# Residue replacements in a nanobody against an Activator of Hsp90 ATPase homologue-like protein

The target was the Activator of Hsp90 ATPase homologue 1/2-like C-terminal domain-containing protein from Planctomycetota.

Target sequence: MIKKILVEDNIATPPNRLWLILTMPAEVRRWFGAGEVTFEPRLNGEVRFRWTSASTKGQIVLWAPPTIFAIQFTPGARVEFWCDPLETGTRLVISSTVEGNDPAQAAELLNTWSACLDRIKARADLPKG

Starting nanobody, numbered sequentially along the chain: QVQLQESGGGLVQPGGSLRLSCAASGSVSSIRYAGWYRQAPGKQREPVAISYRDGSATYAEPVKGRFTISRDNAQNKVYLQMNSLKPEDTAVYYCWLKRGPDMPDSWGQGTQVTVSS

Predicted structure:
């Protein structure tokens, strides 16, 4: 049974810089694709995302900079961001719960978070020339 | 495969102190984070304090300066020292552990803390 989806990649930036990209509101707006973002960077902080005809909100339920945070959307899934240091760079894991082990929800979340991860990586990787 | 047992809850007057303890057993070698959550009647469970392996911690704003989380990694215990308790701290307190992104969180059964005259 599917309990979570996970997407992950190695990011060519240190954990502290990746953390800023993941958590600063201007950065979150870009990689999440929202028009407006509220992101209160602390335990129990509020998170809100708005698009023209939709919005969602949640709370930060795990906050351990620069290594992990989690958002519980209300209503909705819990998503976790893991920043594991590597010898060079950071392993980023984004994992999200799947309600009722629903395969359609799992596919949608996988597509959503894969796209987010790709945008985060493109932003975060250092230019090498 | 991790079992958690909380202790140390009880009834205390405002301004008093309690120390919660959580003993972890089973497959404890991969624990990355340990902490405490609480749930007041009619409310959702919320985080209180999170401790890392290196001893650093983060706290919910209402408890900063009053609560202190600590770990004894040799005995696989987690503590929450709660000082200057207020009636709004009344809740069931749950011990919590987190290992890896593929693993479910581990939760204790909870211990009641009641702050009342």
């Amino acid at each position: 049974m599917i309990k979570k989806i996970l997407v992950e990649d190695n990011i060519a930036t240190p954990p502290n810089r990746l953390w800023l990209i993941l958590t600063m509101p201007a950065e979150v707006r870009r990689w999440f694709g929202a028009g407006e973002v509220t992101f209160e960077p602390r335990l129990n902080g509020e998170v809100r995302f708005r698009w023209t005809s939709a919005s969602t909100k949640g709370q930060i339920v795990l906050w351990a900079p620069p290594t992990i945070f989690a958002i519980q959307f209300t209503p909705g899934a819990r998503v976790e961001f893991w920043c594991d240091p590597l010898e060079t760079g950071t392993r980023l894991v984004i994992s999200s719960t799947v309600e009722g082990n629903d395969p359609a929800q799992a596919a949608e979340l996988l597509n959503t978070w894969s796209a987010c991860l790709d945008r985060i990586k493109a932003r975060a990787d250092l230019p090498k020339g | 495969q991790v079992q958690l047992q909380e202790s140390g809850g009880g009834l205390v007057q405002p301004g008093g102190s309690l120390r919660l303890s959580c003993a972890a057993s089973g497959s404890v070698s991969s624990i990355r984070y340990a902490g405490w959550y609480r749930q007041a009647p009619g409310k959702q469970r919320e985080p209180v304090a999170i401790s890392y392996r290196d001893g650093s911690a983060t706290y919910a704003e209402p408890v900063k300066g009053r609560f202190t989380i600590s770990r004894d990694n040799a005995q696989n215990k987690v503590y929450l020292q709660m000082n200057s308790l207020k009636p709004e701290d009344t809740a069931v307190y749950y011990c919590w552990l987190k290992r890896g992104p593929d693993m479910p969180d581990s939760w204790g059964q909870g211990t009641q803390v009641t702050v009342s005259s």

Every structure and every verdict on binding came from computation rather than measurement.

Step 1. Introducing Y33F/D105A into the binder was predicted to lower its affinity sharply. In CDR1, Y33 had rested against target A64 and I68 and hydrogen-bonded to T67, while D105 in CDR3 had formed a salt bridge with target R78. The replacements removed the hydroxyl and the carboxylate, and the variant could not be placed reliably on the target. Either polar loss may have mattered. The starting design remained the baseline.

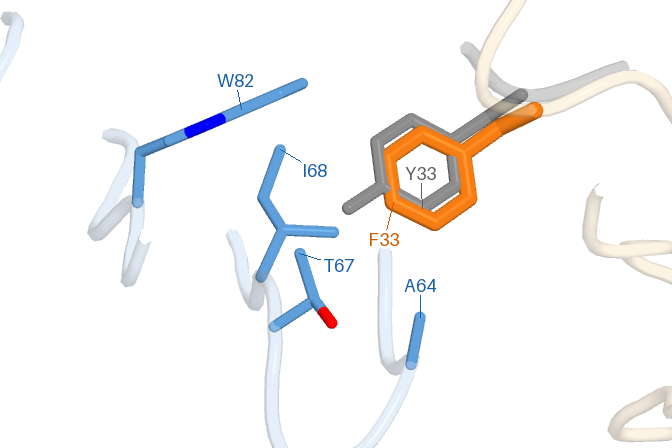
Y33F beside target A64, T67, I68 and W82, with the old side chain in gray, the new one in orange and target residues in blue. Only one of the repeated predictions is pictured each time, with dashes for its possible hydrogen bonds; the description keeps to bonds found in a majority of the models.

Step 2. I50V/R99Y/G100D was expected to weaken binding greatly. I50 in CDR2 had lain against target L43 and L62, whereas R99 and G100 in CDR3 had only grazed target W82. Valine may have been too short for the leucines, or the new loop residues may have distorted CDR3. No dependable model of the complex emerged to distinguish these possibilities, and the baseline stood.

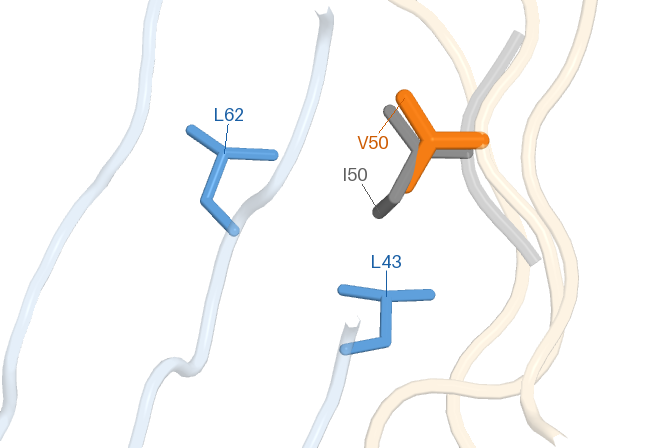
I50V with target L43 and L62.

Step 3. In silico, K98L/D102E raised affinity for the target. In CDR3, K98 had contacted target L62, I68 and W82 and paired with E80, but also sat near the positive target R78. Neutral L98 leaned on target E80 and W82, perhaps giving up the salt bridge in return for less repulsion. E102 brushed target K4 as well as L6, which D102 had already skimmed. The backbones of binder P101 and M103 gained hydrogen bonds to target S95 and K4, respectively, although binder Y33 lost its contact with target A64, as did binder I50 with target L43. Both replacements entered the baseline, their separate contributions unknown.

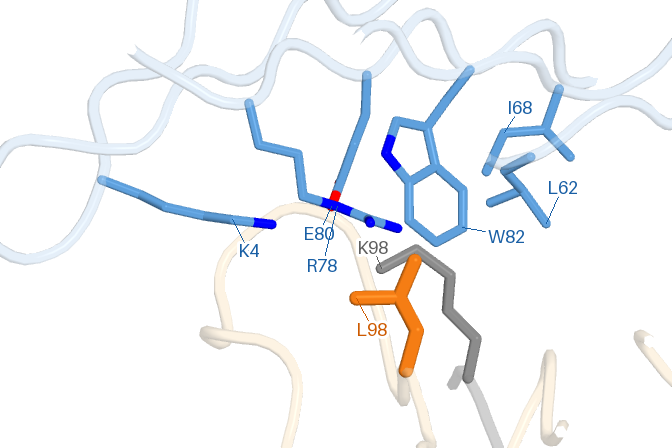
K98L among target K4, L62, I68, R78, E80 and W82.

Step 4. Introducing W96I/E102Q into CDR3 lowered the predicted affinity by a wide margin. Binder W96 had pressed against target L62, while E102 had made only glancing contact with target K4 and L6. The variant had no credible bound arrangement and was dropped. Isoleucine may have been a poor substitute for the broad indole ring, though removing a negative charge near target K4 could also have contributed.

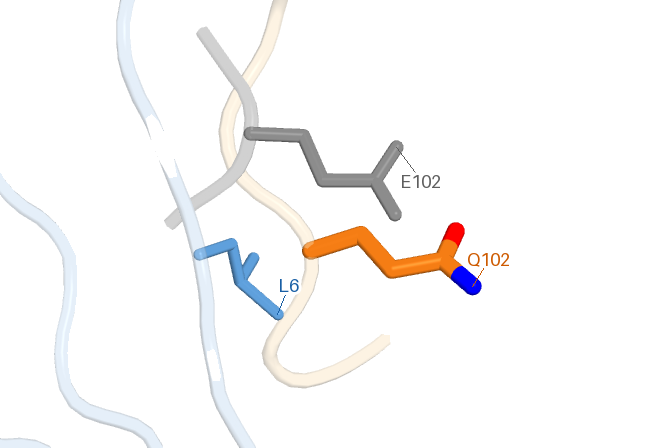
E102Q next to target L6.

Step 5. W96F/G100I was expected to make binding much weaker. The nanobody settled in a different orientation: F96 merely grazed target P25, where W96 had met target L62, and I100 kept no consistent contact, where glycine had brushed target K4 and W82. An aromatic ring at position 96 was thus not enough to preserve the binding mode, at least alongside a branched residue at 100. The baseline was unchanged.

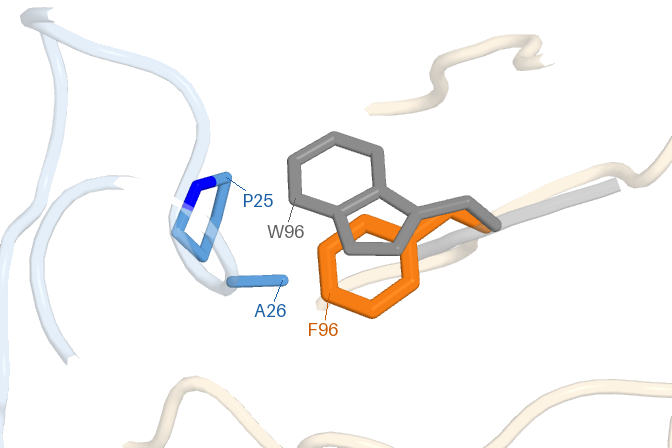
W96F near target P25 and A26, with the old binder superimposed on the new pose.

Step 6. In silico, Y52N/Y59F/G100P cut affinity steeply. In CDR2, Y52 had hydrogen-bonded to the backbone of target W63 and covered A64, while Y59 had scarcely reached target L43. G100 also made little contact, but proline there would restrict the CDR3 backbone. Without a trustworthy model of the complex, lost tyrosine contacts and a strained loop both remained plausible causes. None of these replacements was kept.

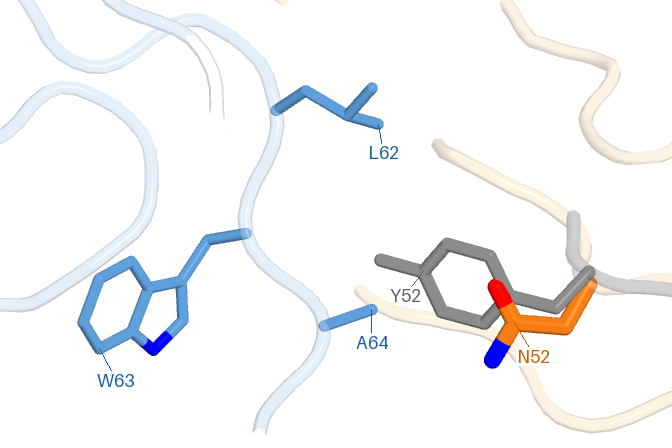
Y52N with target L62, W63 and A64, the variant overlaid on the earlier design's pose.

Step 7. Introducing L98S/G100F into CDR3 was predicted to reduce affinity severely. Small, polar serine took away the hydrocarbon surface that L98 had set against target E80 and W82. Phenylalanine added a large ring where glycine had lightly touched target K4 and W82. A gap at one position or crowding at the other could explain why no convincing complex was found. The baseline held.

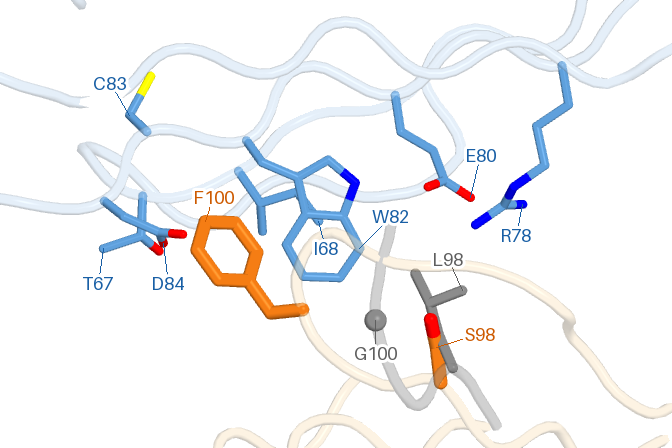
L98S/G100F overlaid on the earlier design's pose, with target T67, I68, R78, E80, W82, C83 and D84.

Step 8. D105E was expected to improve binding. This CDR3 position retained its salt bridge with target R78, and the longer glutamate now also lay against that arginine. Because the replacement came alone, the gain could be assigned to it. The extra methylene probably let the side chain meet R78 more fully while offering the same charge. E105 joined the baseline.

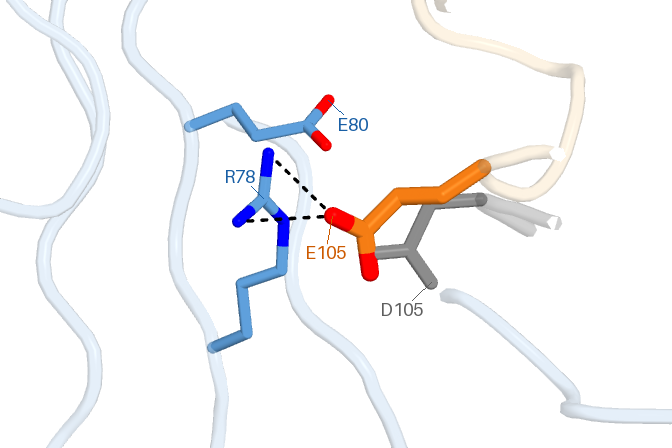
D105E beside target R78 and E80.

Step 9. In silico, R99S/G100S raised affinity substantially. Both CDR3 positions only skimmed target W82 before and after, so their own contacts did not explain the gain. Elsewhere, binder Y33 regained its contact with target A64, and binder Y52 exchanged a hydrogen bond to the backbone of target W63 for one to that of P65. The serines may have acted indirectly, through the shape of the loop and the seating of the nanobody. Both were carried forward.

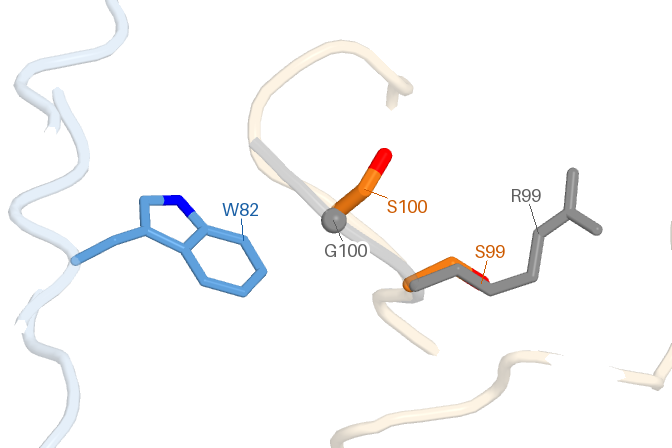
R99S/G100S with target W82.

Step 10. Introducing Y52A/R53S/T58N into CDR2 increased the predicted affinity. Y52 had covered target A64 and P65 and hydrogen-bonded to their backbones, whereas alanine hardly reached A64. Position 53 had no lasting target contact as either arginine or serine. N58, like threonine before it, rested on target W63 and hydrogen-bonded to its backbone. These contacts offered no clear reason for the improvement, but they showed that a well-connected tyrosine could be dispensable in this combination. The variant became the baseline.

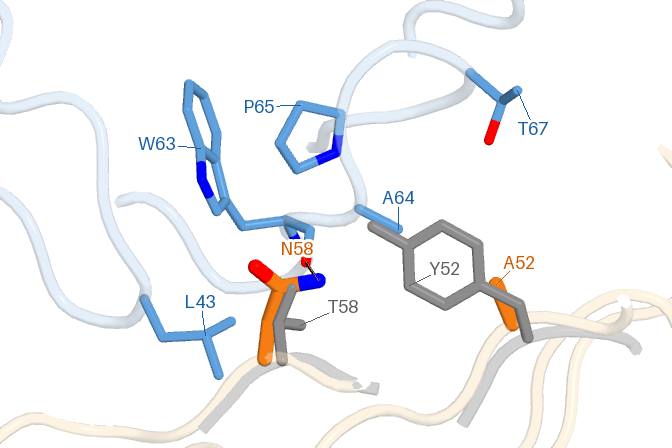
Y52A/T58N among target L43, W63, A64, P65 and T67.

Step 11. S100G/E102D was expected to leave binding about as it was. Both replacements restored starting residues in CDR3. G100 grazed target K4 and W82, where serine had grazed W82, and the shorter D102 loosened the contact that glutamate had made with target L6. This tolerance hinted that K98L and R99S had mattered more than their partners in steps 3 and 9, although neither was tested alone. The baseline kept S100 and E102.

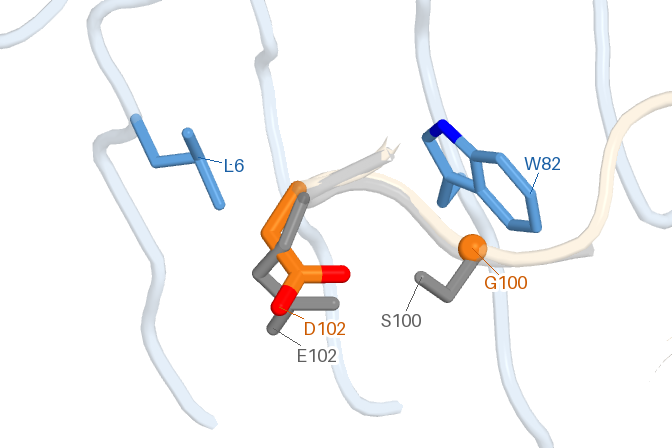
S100G/E102D near target L6 and W82.

Step 12. In silico, Y33L/I50F/W96F lowered affinity drastically. Y33 had fitted against target A64, I68 and W82 and hydrogen-bonded to T67; leucine lost all of this and met target L62 instead. F50 added target V61 to the L43 and L62 contacts of isoleucine, and F96 still reached L62. Binder E105 no longer lay snugly against target R78 and came near the like-charged E80. Hydrophobic contact around target L62 apparently could not make up for these changes, and the variant was set aside.

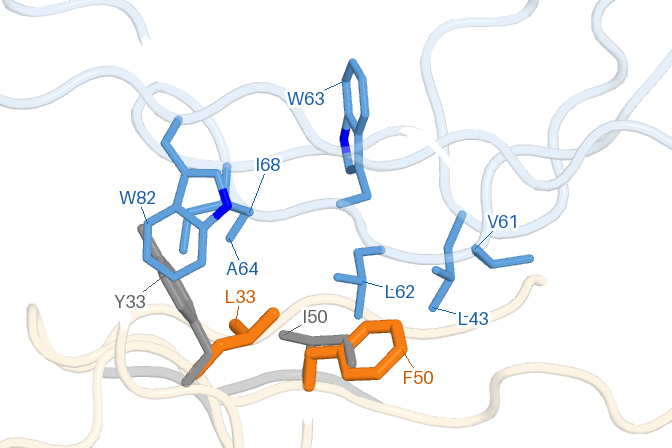
Y33L/I50F with target L43, V61, L62, W63, A64, I68 and W82.

Step 13. Introducing Y33G/L98T into the binder was predicted to lower its affinity. Glycine kept none of the CDR1 tyrosine's contacts, while T98 still met target W82 as leucine had. Binder E105 again lost its close fit with target R78 and approached E80. The missing tyrosine seemed the likelier cause, though threonine could not be cleared. The penalty was smaller than in steps 1 and 12, suggesting that the replacements accompanying position 33 had contributed there. The baseline stayed in place.

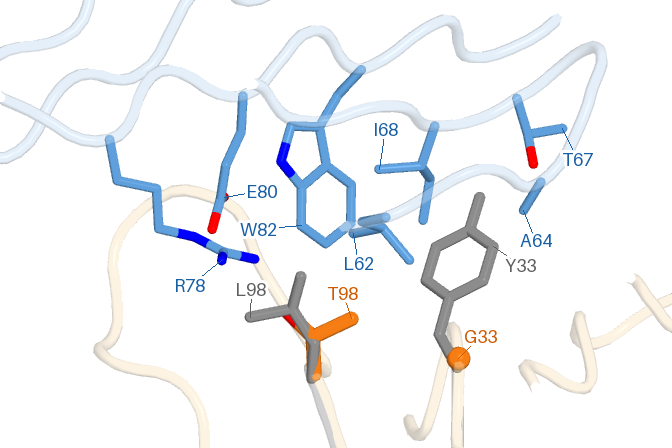
Y33G/L98T among target L62, A64, T67, I68, R78, E80 and W82.

Step 14. R32F/I50V/P101H was expected to weaken binding severely. R32 in CDR1 had leaned on target W82 and formed a salt bridge with D84, which phenylalanine could not supply. P101 in CDR3 had nestled against target W82 and V93, its backbone hydrogen-bonded to target K4 and S95. Histidine may have disturbed that turn, while valine shortened the side chain facing target L43 and L62. The variant yielded no reliable complex and was not kept.

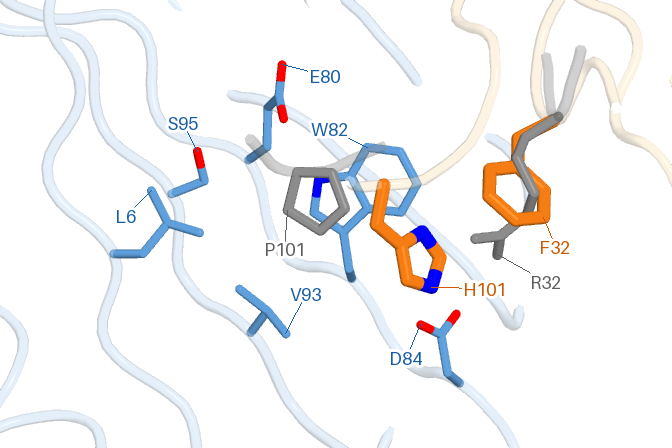
R32F/P101H superimposed on the earlier design's pose, with target L6, E80, W82, D84, V93 and S95.

Step 15. In silico, I50W/S100I brought a large drop in affinity. I50 had fitted against target L43 and L62, and S100 had just brushed target W82. Both replacements added bulk, and the bound position became uncertain. Tryptophan may have overfilled the space beside the leucines, but isoleucine at 100 had also accompanied the loss in step 5, so neither could be singled out. The baseline was retained.

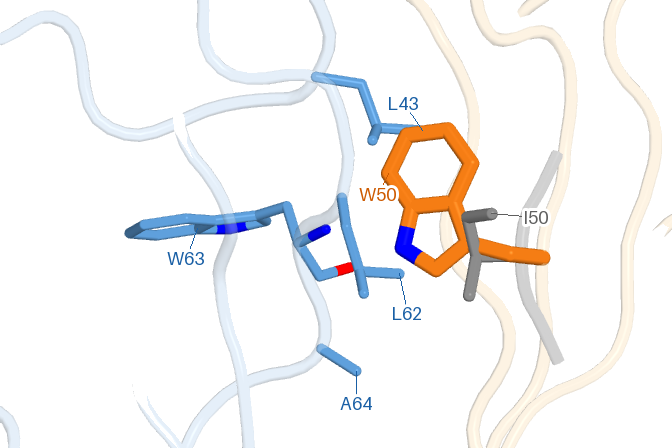
I50W beside target L43, L62, W63 and A64, with the variant placed on the earlier design's pose.

Step 16. Introducing I50W/E105K greatly reduced the computed affinity. Tryptophan again displaced the isoleucine that had met target L43 and L62. Lysine reversed the charge of the CDR3 residue that had paired with target R78, which would be likely to turn attraction into repulsion. Crowding and charge mismatch were both reasonable explanations, but there was no dependable structure in which to check them. Neither replacement was adopted.

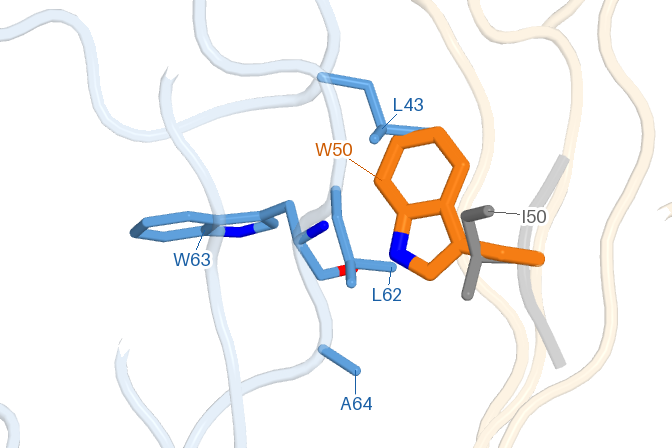
I50W in this variant, overlaid on the earlier design's pose with target L43, L62, W63 and A64.

Step 17. Y33G/I50F/N58L was expected to leave binding far weaker. Glycine removed the side chain that had engaged target A64, T67, I68 and W82, and phenylalanine enlarged the one facing target L43 and L62. Leucine lacked the polar group with which N58 could hydrogen-bond to the backbone of target W63. No convincing complex emerged. Since the Y33G variant in step 13 had suffered less, the CDR2 replacements probably added to the damage. The baseline did not change.

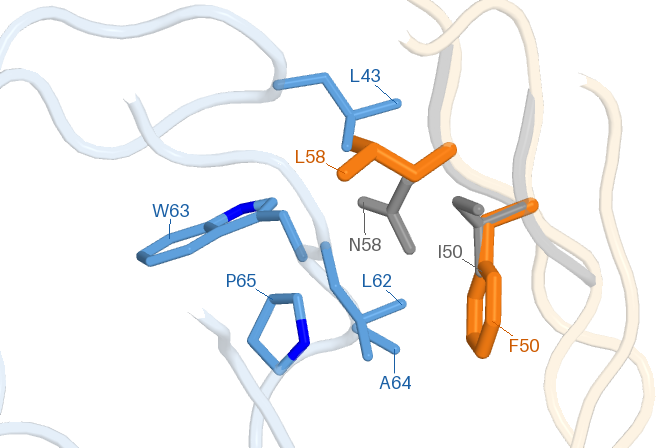
I50F/N58L placed on the earlier design's pose, with target L43, L62, W63, A64 and P65.

Step 18. In silico, Y33F/P101N lowered affinity sharply. Phenylalanine kept the CDR1 ring but lacked the hydroxyl for bonding to target T67. Asparagine put a flexible, polar residue where proline had met target W82 and V93 and had perhaps held the loop in position for target K4 and S95. The variant could not be positioned with any certainty, leaving the share of each loss unresolved, and it was discarded.

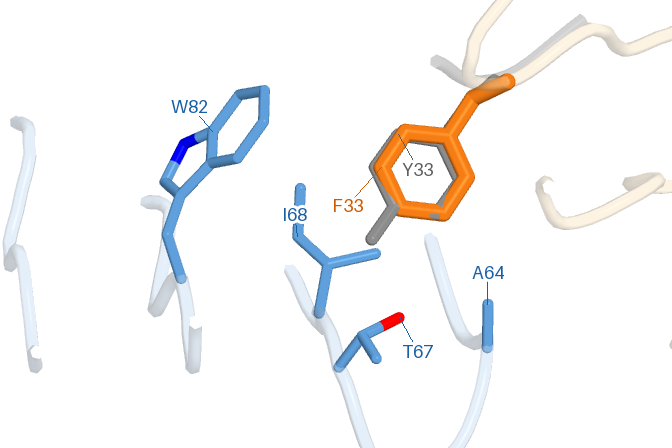
Y33F with target A64, T67, I68 and W82, the variant superimposed on the earlier design's pose.

The best design was the baseline established in step 10. It carried Y52A/R53S/T58N/K98L/R99S/G100S/D102E/D105E, had a confidently modelled interface and was predicted to bind far better than the starting nanobody.

Final sequence: QVQLQESGGGLVQPGGSLRLSCAASGSVSSIRYAGWYRQAPGKQREPVAISASDGSANYAEPVKGRFTISRDNAQNKVYLQMNSLKPEDTAVYYCWLLSSPEMPESWGQGTQVTVSS

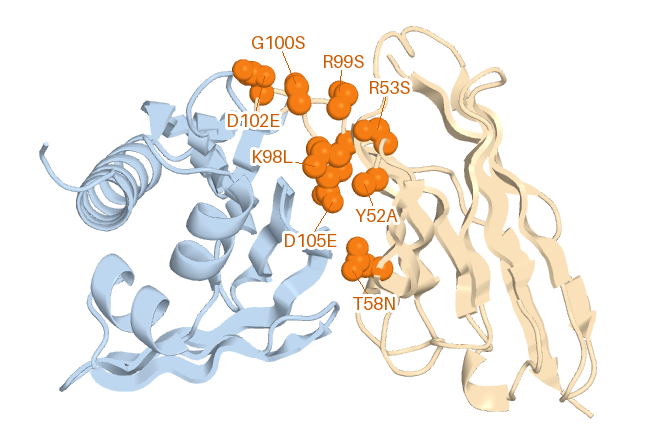
The whole final complex, with the target in pale blue, the binder in pale orange and side chains that differ from the start as orange spheres.

The predictions favored a binder with well-fitted hydrophobic side chains: I50 against target L43 and L62, W96 against target L62, L98 against target W82, and P101 against target W82 and V93. Binder Y33 supplied both a ring for target A64, I68 and W82 and a hydroxyl for T67. In the framework, Y37 bonded to the backbone of target V61 and P47 met target L43, N44 and V61, though neither was varied.

Around these contacts, the predictions favored complementary charges and hydrogen bonds. Binder R32 paired with target D84, and an acid at 105, preferably glutamate, paired with target R78. A small polar residue at 58 suited the backbone of target W63, while the CDR3 backbone engaged target K4 and S95. Small residues suited binder positions 52, 53, 99 and 100, and either acid appeared acceptable at 102.

The predictions disfavored variants that replaced binder R32, Y33, W96 or P101, resized I50, put serine or threonine at 98, removed or reversed the charge at 105, or strayed from glycine or serine at 100. All of those changes came in combinations, so they marked risks to avoid without establishing the cost of each.